The target is 5-formyltetrahydrofolate cyclo-ligase from Gammaproteobacteria.

Target sequence: MRLFRCARRVAFYIANDGEMDLSALLCRALRYGKRCYLPVLRQNRLAFAPYRSGDRLSPNRFGIPEPVLPKNGWSQAARLDLILIPLVAFDARGNRLGMGAGFYDRTLGFLNLRRYWRRPRLIGVAYDFQRVAEITPAPWDVPLDAVVTEASVYRA

Starting minibinder: MSFKEELRELLKDNPNYKEIEELLDEVKSPTIRKVAIKMFRAVKEKKGNFDIKDFKESVKKFKKTNIKIKLGEDE

Predicted starting complex, target first:
Amino acid sequence: MRLFRCARRVAFYIANDGEMDLSALLCRALRYGKRCYLPVLRQNRLAFAPYRSGDRLSPNRFGIPEPVLPKNGWSQAARLDLILIPLVAFDARGNRLGMGAGFYDRTLGFLNLRRYWRRPRLIGVAYDFQRVAEITPAPWDVPLDAVVTEASVYRA
Amino acid sequence: MSFKEELRELLKDNPNYKEIEELLDEVKSPTIRKVAIKMFRAVKEKKGNFDIKDFKESVKKFKKTNIKIKLGEDE
Repeated sequence: MRLFRCARRVAFYIANDGEMDLSALLCRALRYGKRCYLPVLRQNRLAFAPYRSGDRLSPNRFGIPEPVLPKNGWSQAARLDLILIPLVAFDARGNRLGMGAGFYDRTLGFLNLRRYWRRPRLIGVAYDFQRVAEITPAPWDVPLDAVVTEASVYRA
Repeated sequence: MSFKEELRELLKDNPNYKEIEELLDEVKSPTIRKVAIKMFRAVKEKKGNFDIKDFKESVKKFKKTNIKIKLGEDE
């Protein structure tokens, strides 16, 4: 996928509770010299910590591993080229249902104001069976640019 | 509550619940069953719709994924 291949600053996620595992892709991305990030929970939003092979991870209050780097090394979402986003359900138009906490939508809400500069790009990652016919988005929801499954690429 | 009991509670008003139950029972992956339950719960809470034909096809073709094939390949 060209969007992924050309992205230099990429946020991944650590699979939790059955989410699709990205560890092999993350390892490959690091070997190809991409600047990789992992989400860190900040109150009700996410920041993005640089991640390198061998960096320590520690579970957050939801049991999700996070880098243990100092806060001054973290990046805002707006500085990334691409964010890979876990989800519970999606439709072919790029709408998604998440875990209910809304961390990504709150963190990425600025994209709804940036019609001319659509950076970062947002790719949902899921199993193909998580596709539904239609999701009605809320006004504050941030749509995906694409969803990638083990079977297909769904471009919004 | 068992996987089947939870699925039945979520899909009791869905005319396709037996077919869905059989498909997921055949998968035999606790992880995939958990993901499906979360999906159906979220869809029910948001009053969303899914296409049973598409769901059936996706579940029957399910394999342990190598997502890097879809993201890392040249278009």

All structures and outcomes here are computed predictions, not experimental measurements.

## Design 1: I32A

The binder's I32, in helix 3, rests against target Y127 and F129. Carrying I32A, the binder is predicted to attach about as firmly as before. Alanine keeps only the F129 contact, which suggests that the extra bulk is dispensable. The starting design remains the current lead.

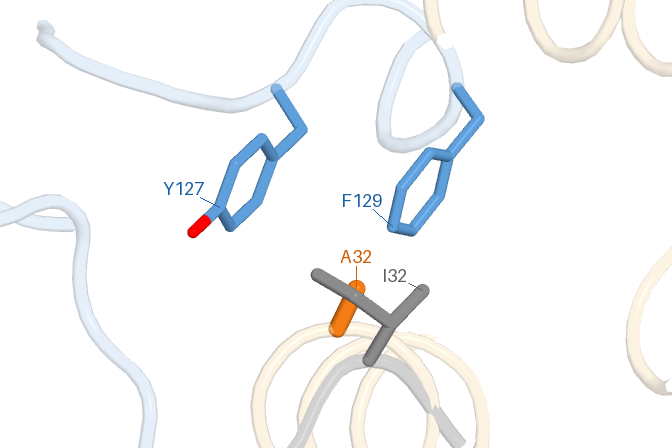
I32A beside target Y127 and F129, with the old side chain gray, the new one orange and the target blue. Each close-up shows one of several predicted models, with close polar atoms joined by dashes; the text counts only contacts that most of the models share.

## Design 2: V35Y

One turn along, V35 sits among target G18, Y127, F129 and Q130. In the model, V35Y renders the binder less sticky. Tyrosine gains a hydrogen bond to the backbone of target E19, but both it and binder I32 lose Y127. The ring may be too large for this site.

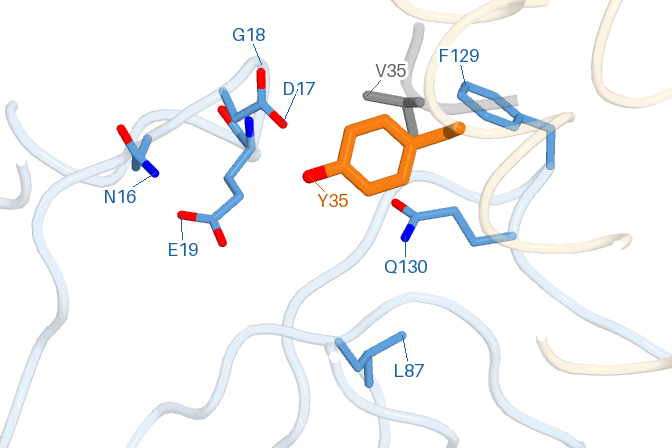
V35Y among target G18, E19, F129 and Q130.

## Design 3: G48D and F62H

Loop residue G48 grazes target E134, while F62 in helix 4 leans on target Y127. Carrying both substitutions, the binder is probably weaker than the current lead. Aspartate meets target I135, and histidine keeps Y127 while hydrogen bonding to target E150. Greater polarity at 62 or lost loop flexibility could be responsible.

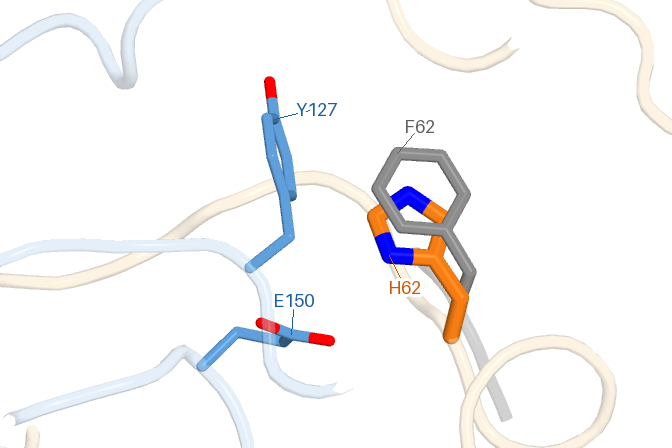
F62H beside target Y127 and E150.

## Design 4: F55Y

F55 in helix 4 lies against target F129. With F55Y, the binder is expected to attach less firmly. The contact persists, so the contacts alone offer no explanation; perhaps the added hydroxyl sheds water without finding a partner.

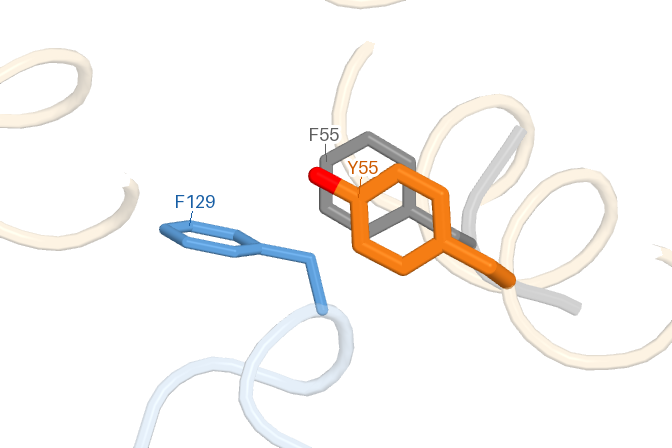
F55Y against target F129.

## Design 5: F62L and G72Q

F62 touches target Y127, and G72 in helix 5 just reaches target R28. Together, F62L and G72Q render the modelled binder stickier, and this becomes the current lead. Leucine contacts target Y127, F129 and E150, whereas glutamine only brushes target M1 and R28. A better fit of leucine is plausible, though neither substitution is tested alone.

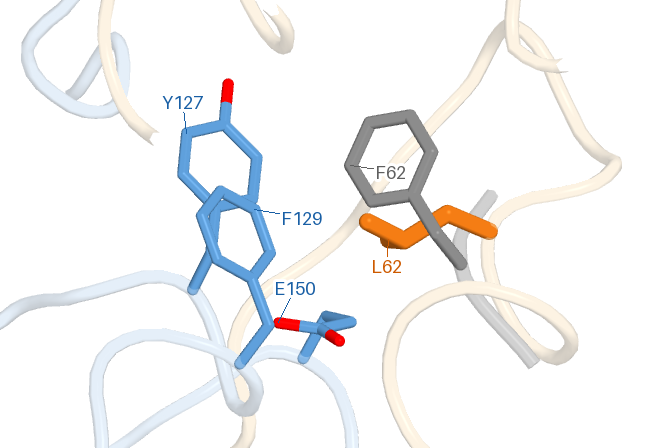
F62L with target Y127, F129 and E150.

## Design 6: K61Y, I67A and E75M

K61 has no steady partner, I67 touches target Y127 and E150, and the terminal E75 meets target M1 and the R2 backbone. With all three substitutions, the binder is predicted to be stronger and becomes the current lead. Tyrosine settles against target E150 and A151, alanine largely withdraws, and methionine lies along target F4, R28, A29, Y32 and K34. Trading charged groups for packing surface may help, but the contributions cannot be separated.

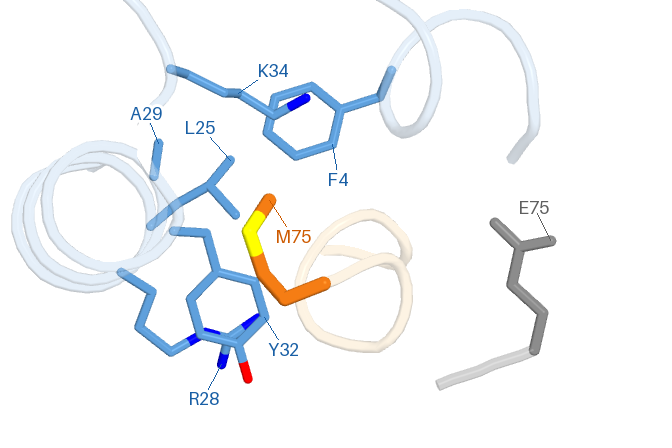
E75M near target F4, R28 and Y32, with the old binder laid onto the new pose.

## Design 7: M39F, F55I and L62R

M39, F55 and L62 all touch target F129; M39 also reaches target Q130, and L62 target Y127 and E150. Carrying these substitutions, the binder is expected to attach far less firmly. Phenylalanine adds target V88, A89 and V132, but isoleucine scarcely reaches F129 and arginine finds no steady partner. Stripping nonpolar cover from F129 is a likely cause.

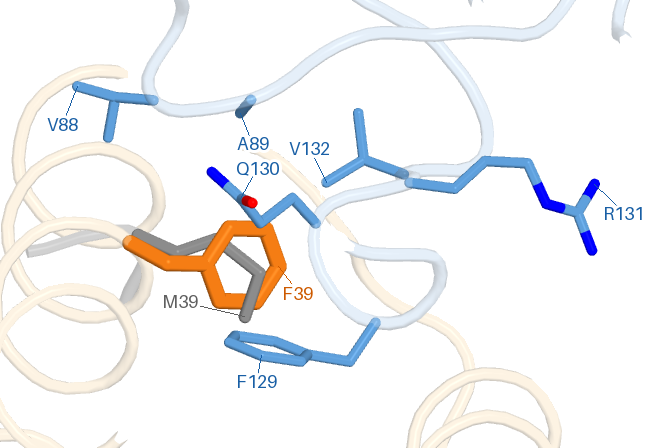
M39F among target V88, A89, F129, Q130 and V132.

## Design 8: S58R

S58 in helix 4 hydrogen bonds to target D128 and touches F129. S58R renders the binder less sticky in the prediction. Arginine forms a salt bridge with D128 but also approaches target R131, which loses its packing against binder D54. Repulsion between the positive charges may outweigh the new bridge.

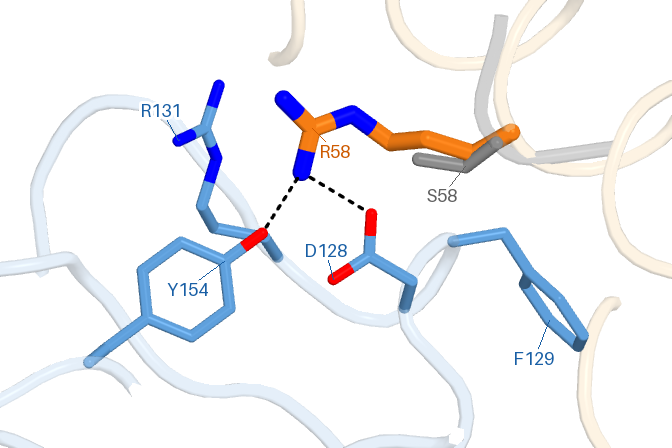
S58R beside target D128, F129 and R131.

## Design 9: M39F

M39 in helix 3 contacts target F129 and Q130. Carrying M39F alone, the binder is probably no different from the current lead. The ring exchanges F129 for target A89 and V132, apparently an even trade. This points to the substitutions at 55 and 62 as the trouble in design 7.

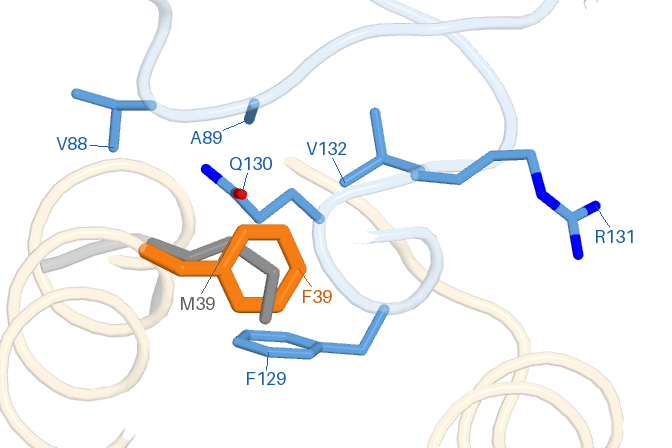
M39F near target A89, F129, Q130 and V132.

## Design 10: V59A, L71Q and M75R

V59 touches target F129, L71 nestles among target M1, F4, L25, L84 and V148, and M75 covers the patch around target F4 and Y32. With these substitutions, the binder is predicted to hold far less firmly. None of the new residues keeps a steady contact, and the pose shifts. The loss of several hydrophobic anchors at once probably explains the decline.

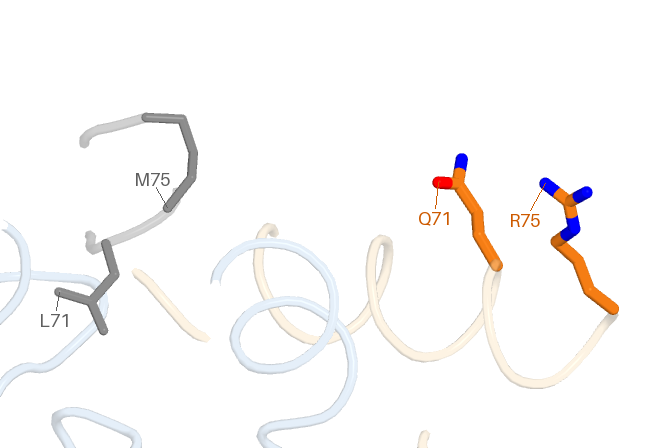
L71Q and M75R, with the old binder laid onto the new pose.

## Design 11: I32A, S58R and K70Q

I32 contacts target Y127 and F129, and S58 bonds to target D128. K70 pairs its backbone with target T149 and lies along A151 to V153. The combination renders the modelled binder far less sticky. Alanine loses Y127, glutamine keeps only V153, and arginine again sits close to target R131, despite a hydrogen bond to Y154. The lost contacts may compound the cost of S58R.

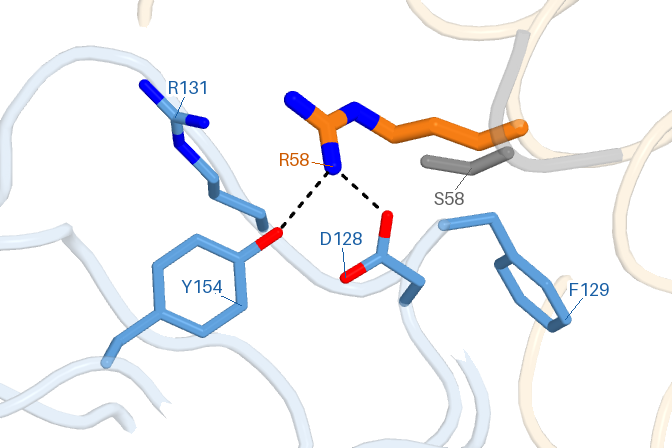
S58R with target D128, F129, R131 and Y154.

## Design 12: D74N

D74 in helix 5 touches target M1 and hydrogen bonds to its backbone. Carrying D74N, the binder is predicted to be stronger and becomes the current lead. Asparagine bonds instead to the backbone of target T149 and E150, possibly because its amide can donate hydrogen bonds, which a carboxylate cannot.

The surrounding segment also rearranges, which may contribute. Binder K68 gains a salt bridge with target D21, binder L71 moves toward target M20 and V125, and binder M75 takes over much of the leucine's former site.

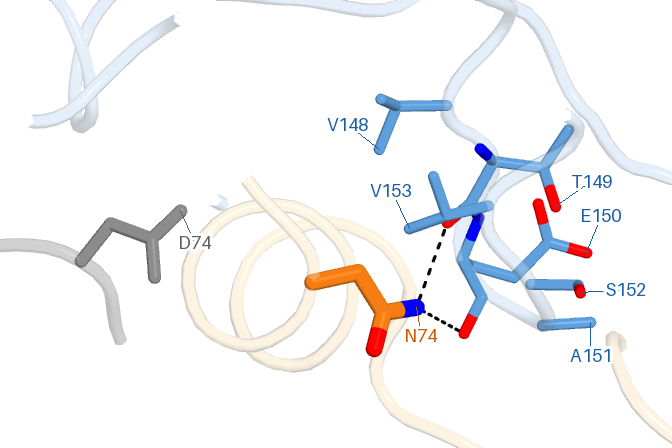
D74N near target T149 and E150, with the old binder laid onto the new pose.

## Design 13: F55D and L71S

F55 rests on target F129, and L71 now contacts target M20, V125, V148 and T149. With both substitutions, the binder is expected to attach far less firmly. Both positions lose their partners and the binder shifts. Short polar side chains seem unable to cover these largely greasy surfaces.

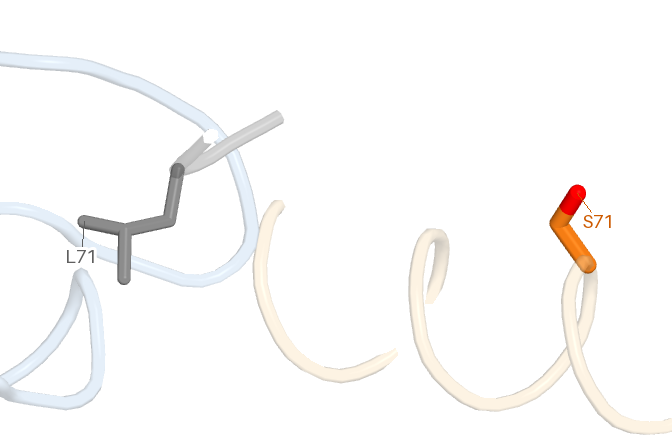
L71S, with the old binder laid onto the new pose.

## Design 14: T31A

T31 in helix 3 sits against target G18. In the model, T31A leaves the binder about as sticky as the current lead. Alanine only skims G18, so this contact seems to contribute little. The substitution is not kept.

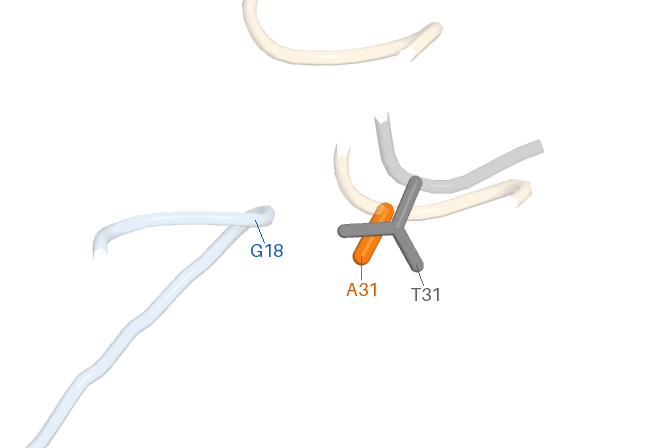
T31A beside target G18.

## Design 15: K34P and L62S

Binder K34 forms a salt bridge with target D17, while L62 spans target Y127, F129 and E150. Carrying both substitutions, the binder is predicted to be far weaker. Proline touches D17 without the bridge, serine offers only a hydrogen bond to E150, and the pose moves. Proline may distort helix 3 while serine gives up nonpolar packing.

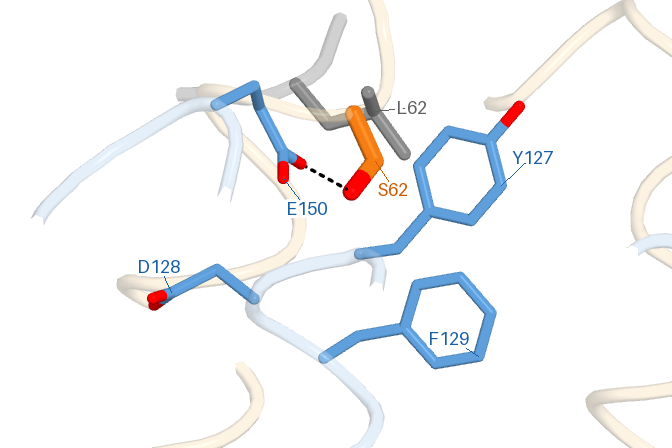
L62S near target Y127, F129 and E150.

## Design 16: V59A

V59 in helix 4 contacts target F129. With V59A, the binder is expected to hold less firmly. Alanine falls short of the target, and binder L62 loses target Y127 and E150. Valine probably both covers F129 and braces its neighbor.

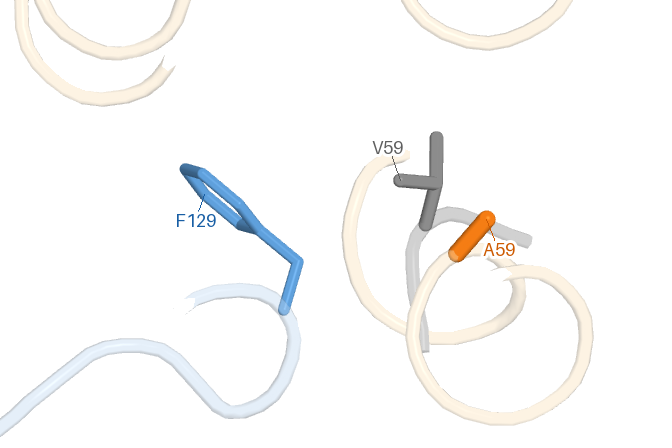
V59A beside target F129.

## Design 17: K70Q

K70 in helix 5 now lies against target E150. K70Q renders the modelled binder neither more nor less sticky, and is not kept. Glutamine preserves the contact, suggesting that a positive charge is unnecessary here.

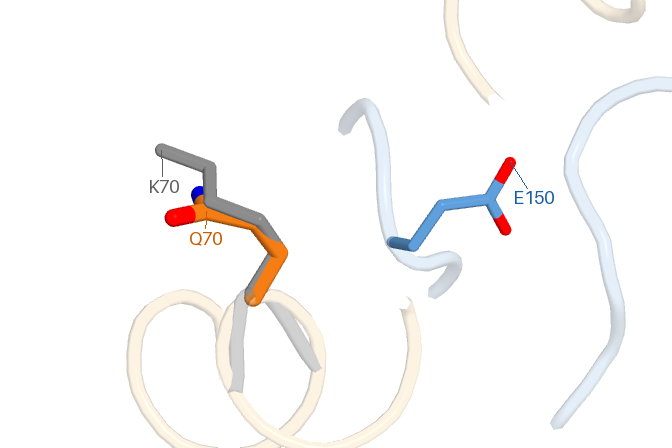
K70Q beside target E150.

## What the target wants

The best binder is design 12, which carries K61Y, F62L, I67A, G72Q, D74N and E75M. It is predicted to bind far better than the start, with a confidently modelled interface.

Final sequence: MSFKEELRELLKDNPNYKEIEELLDEVKSPTIRKVAIKMFRAVKEKKGNFDIKDFKESVKYLKKTNAKIKLQENM

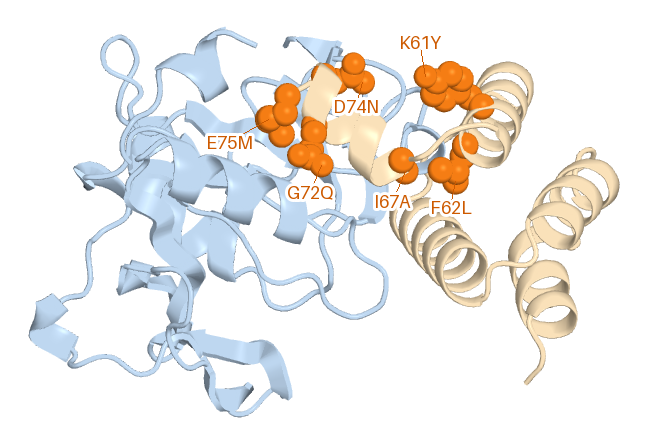
The final complex, with the target pale blue, the binder pale orange and the substituted side chains as orange spheres.

The predictions favor a snug nonpolar surround for target F129: valine at binder positions 35 and 59, phenylalanine at 55 and leucine at 62. They also favor hydrophobic anchors near the binder's end, with L71 on target M20 and V125 and M75 on target F4, L25 and L84. A neutral amide is preferred to an acid at 74, and serine to arginine at 58. The best design also lays Y61 on target E150 and pairs K34 and K38 with target D17, though none of these is tested alone.

Positions 31, 32, 39 and 70 tolerate the single substitutions tried. The predictions disfavor tyrosine at 35 or 55, a smaller residue at 59, a positive charge beside target R131, and combinations that put proline in helix 3 or polar residues at 55, 62 or 71.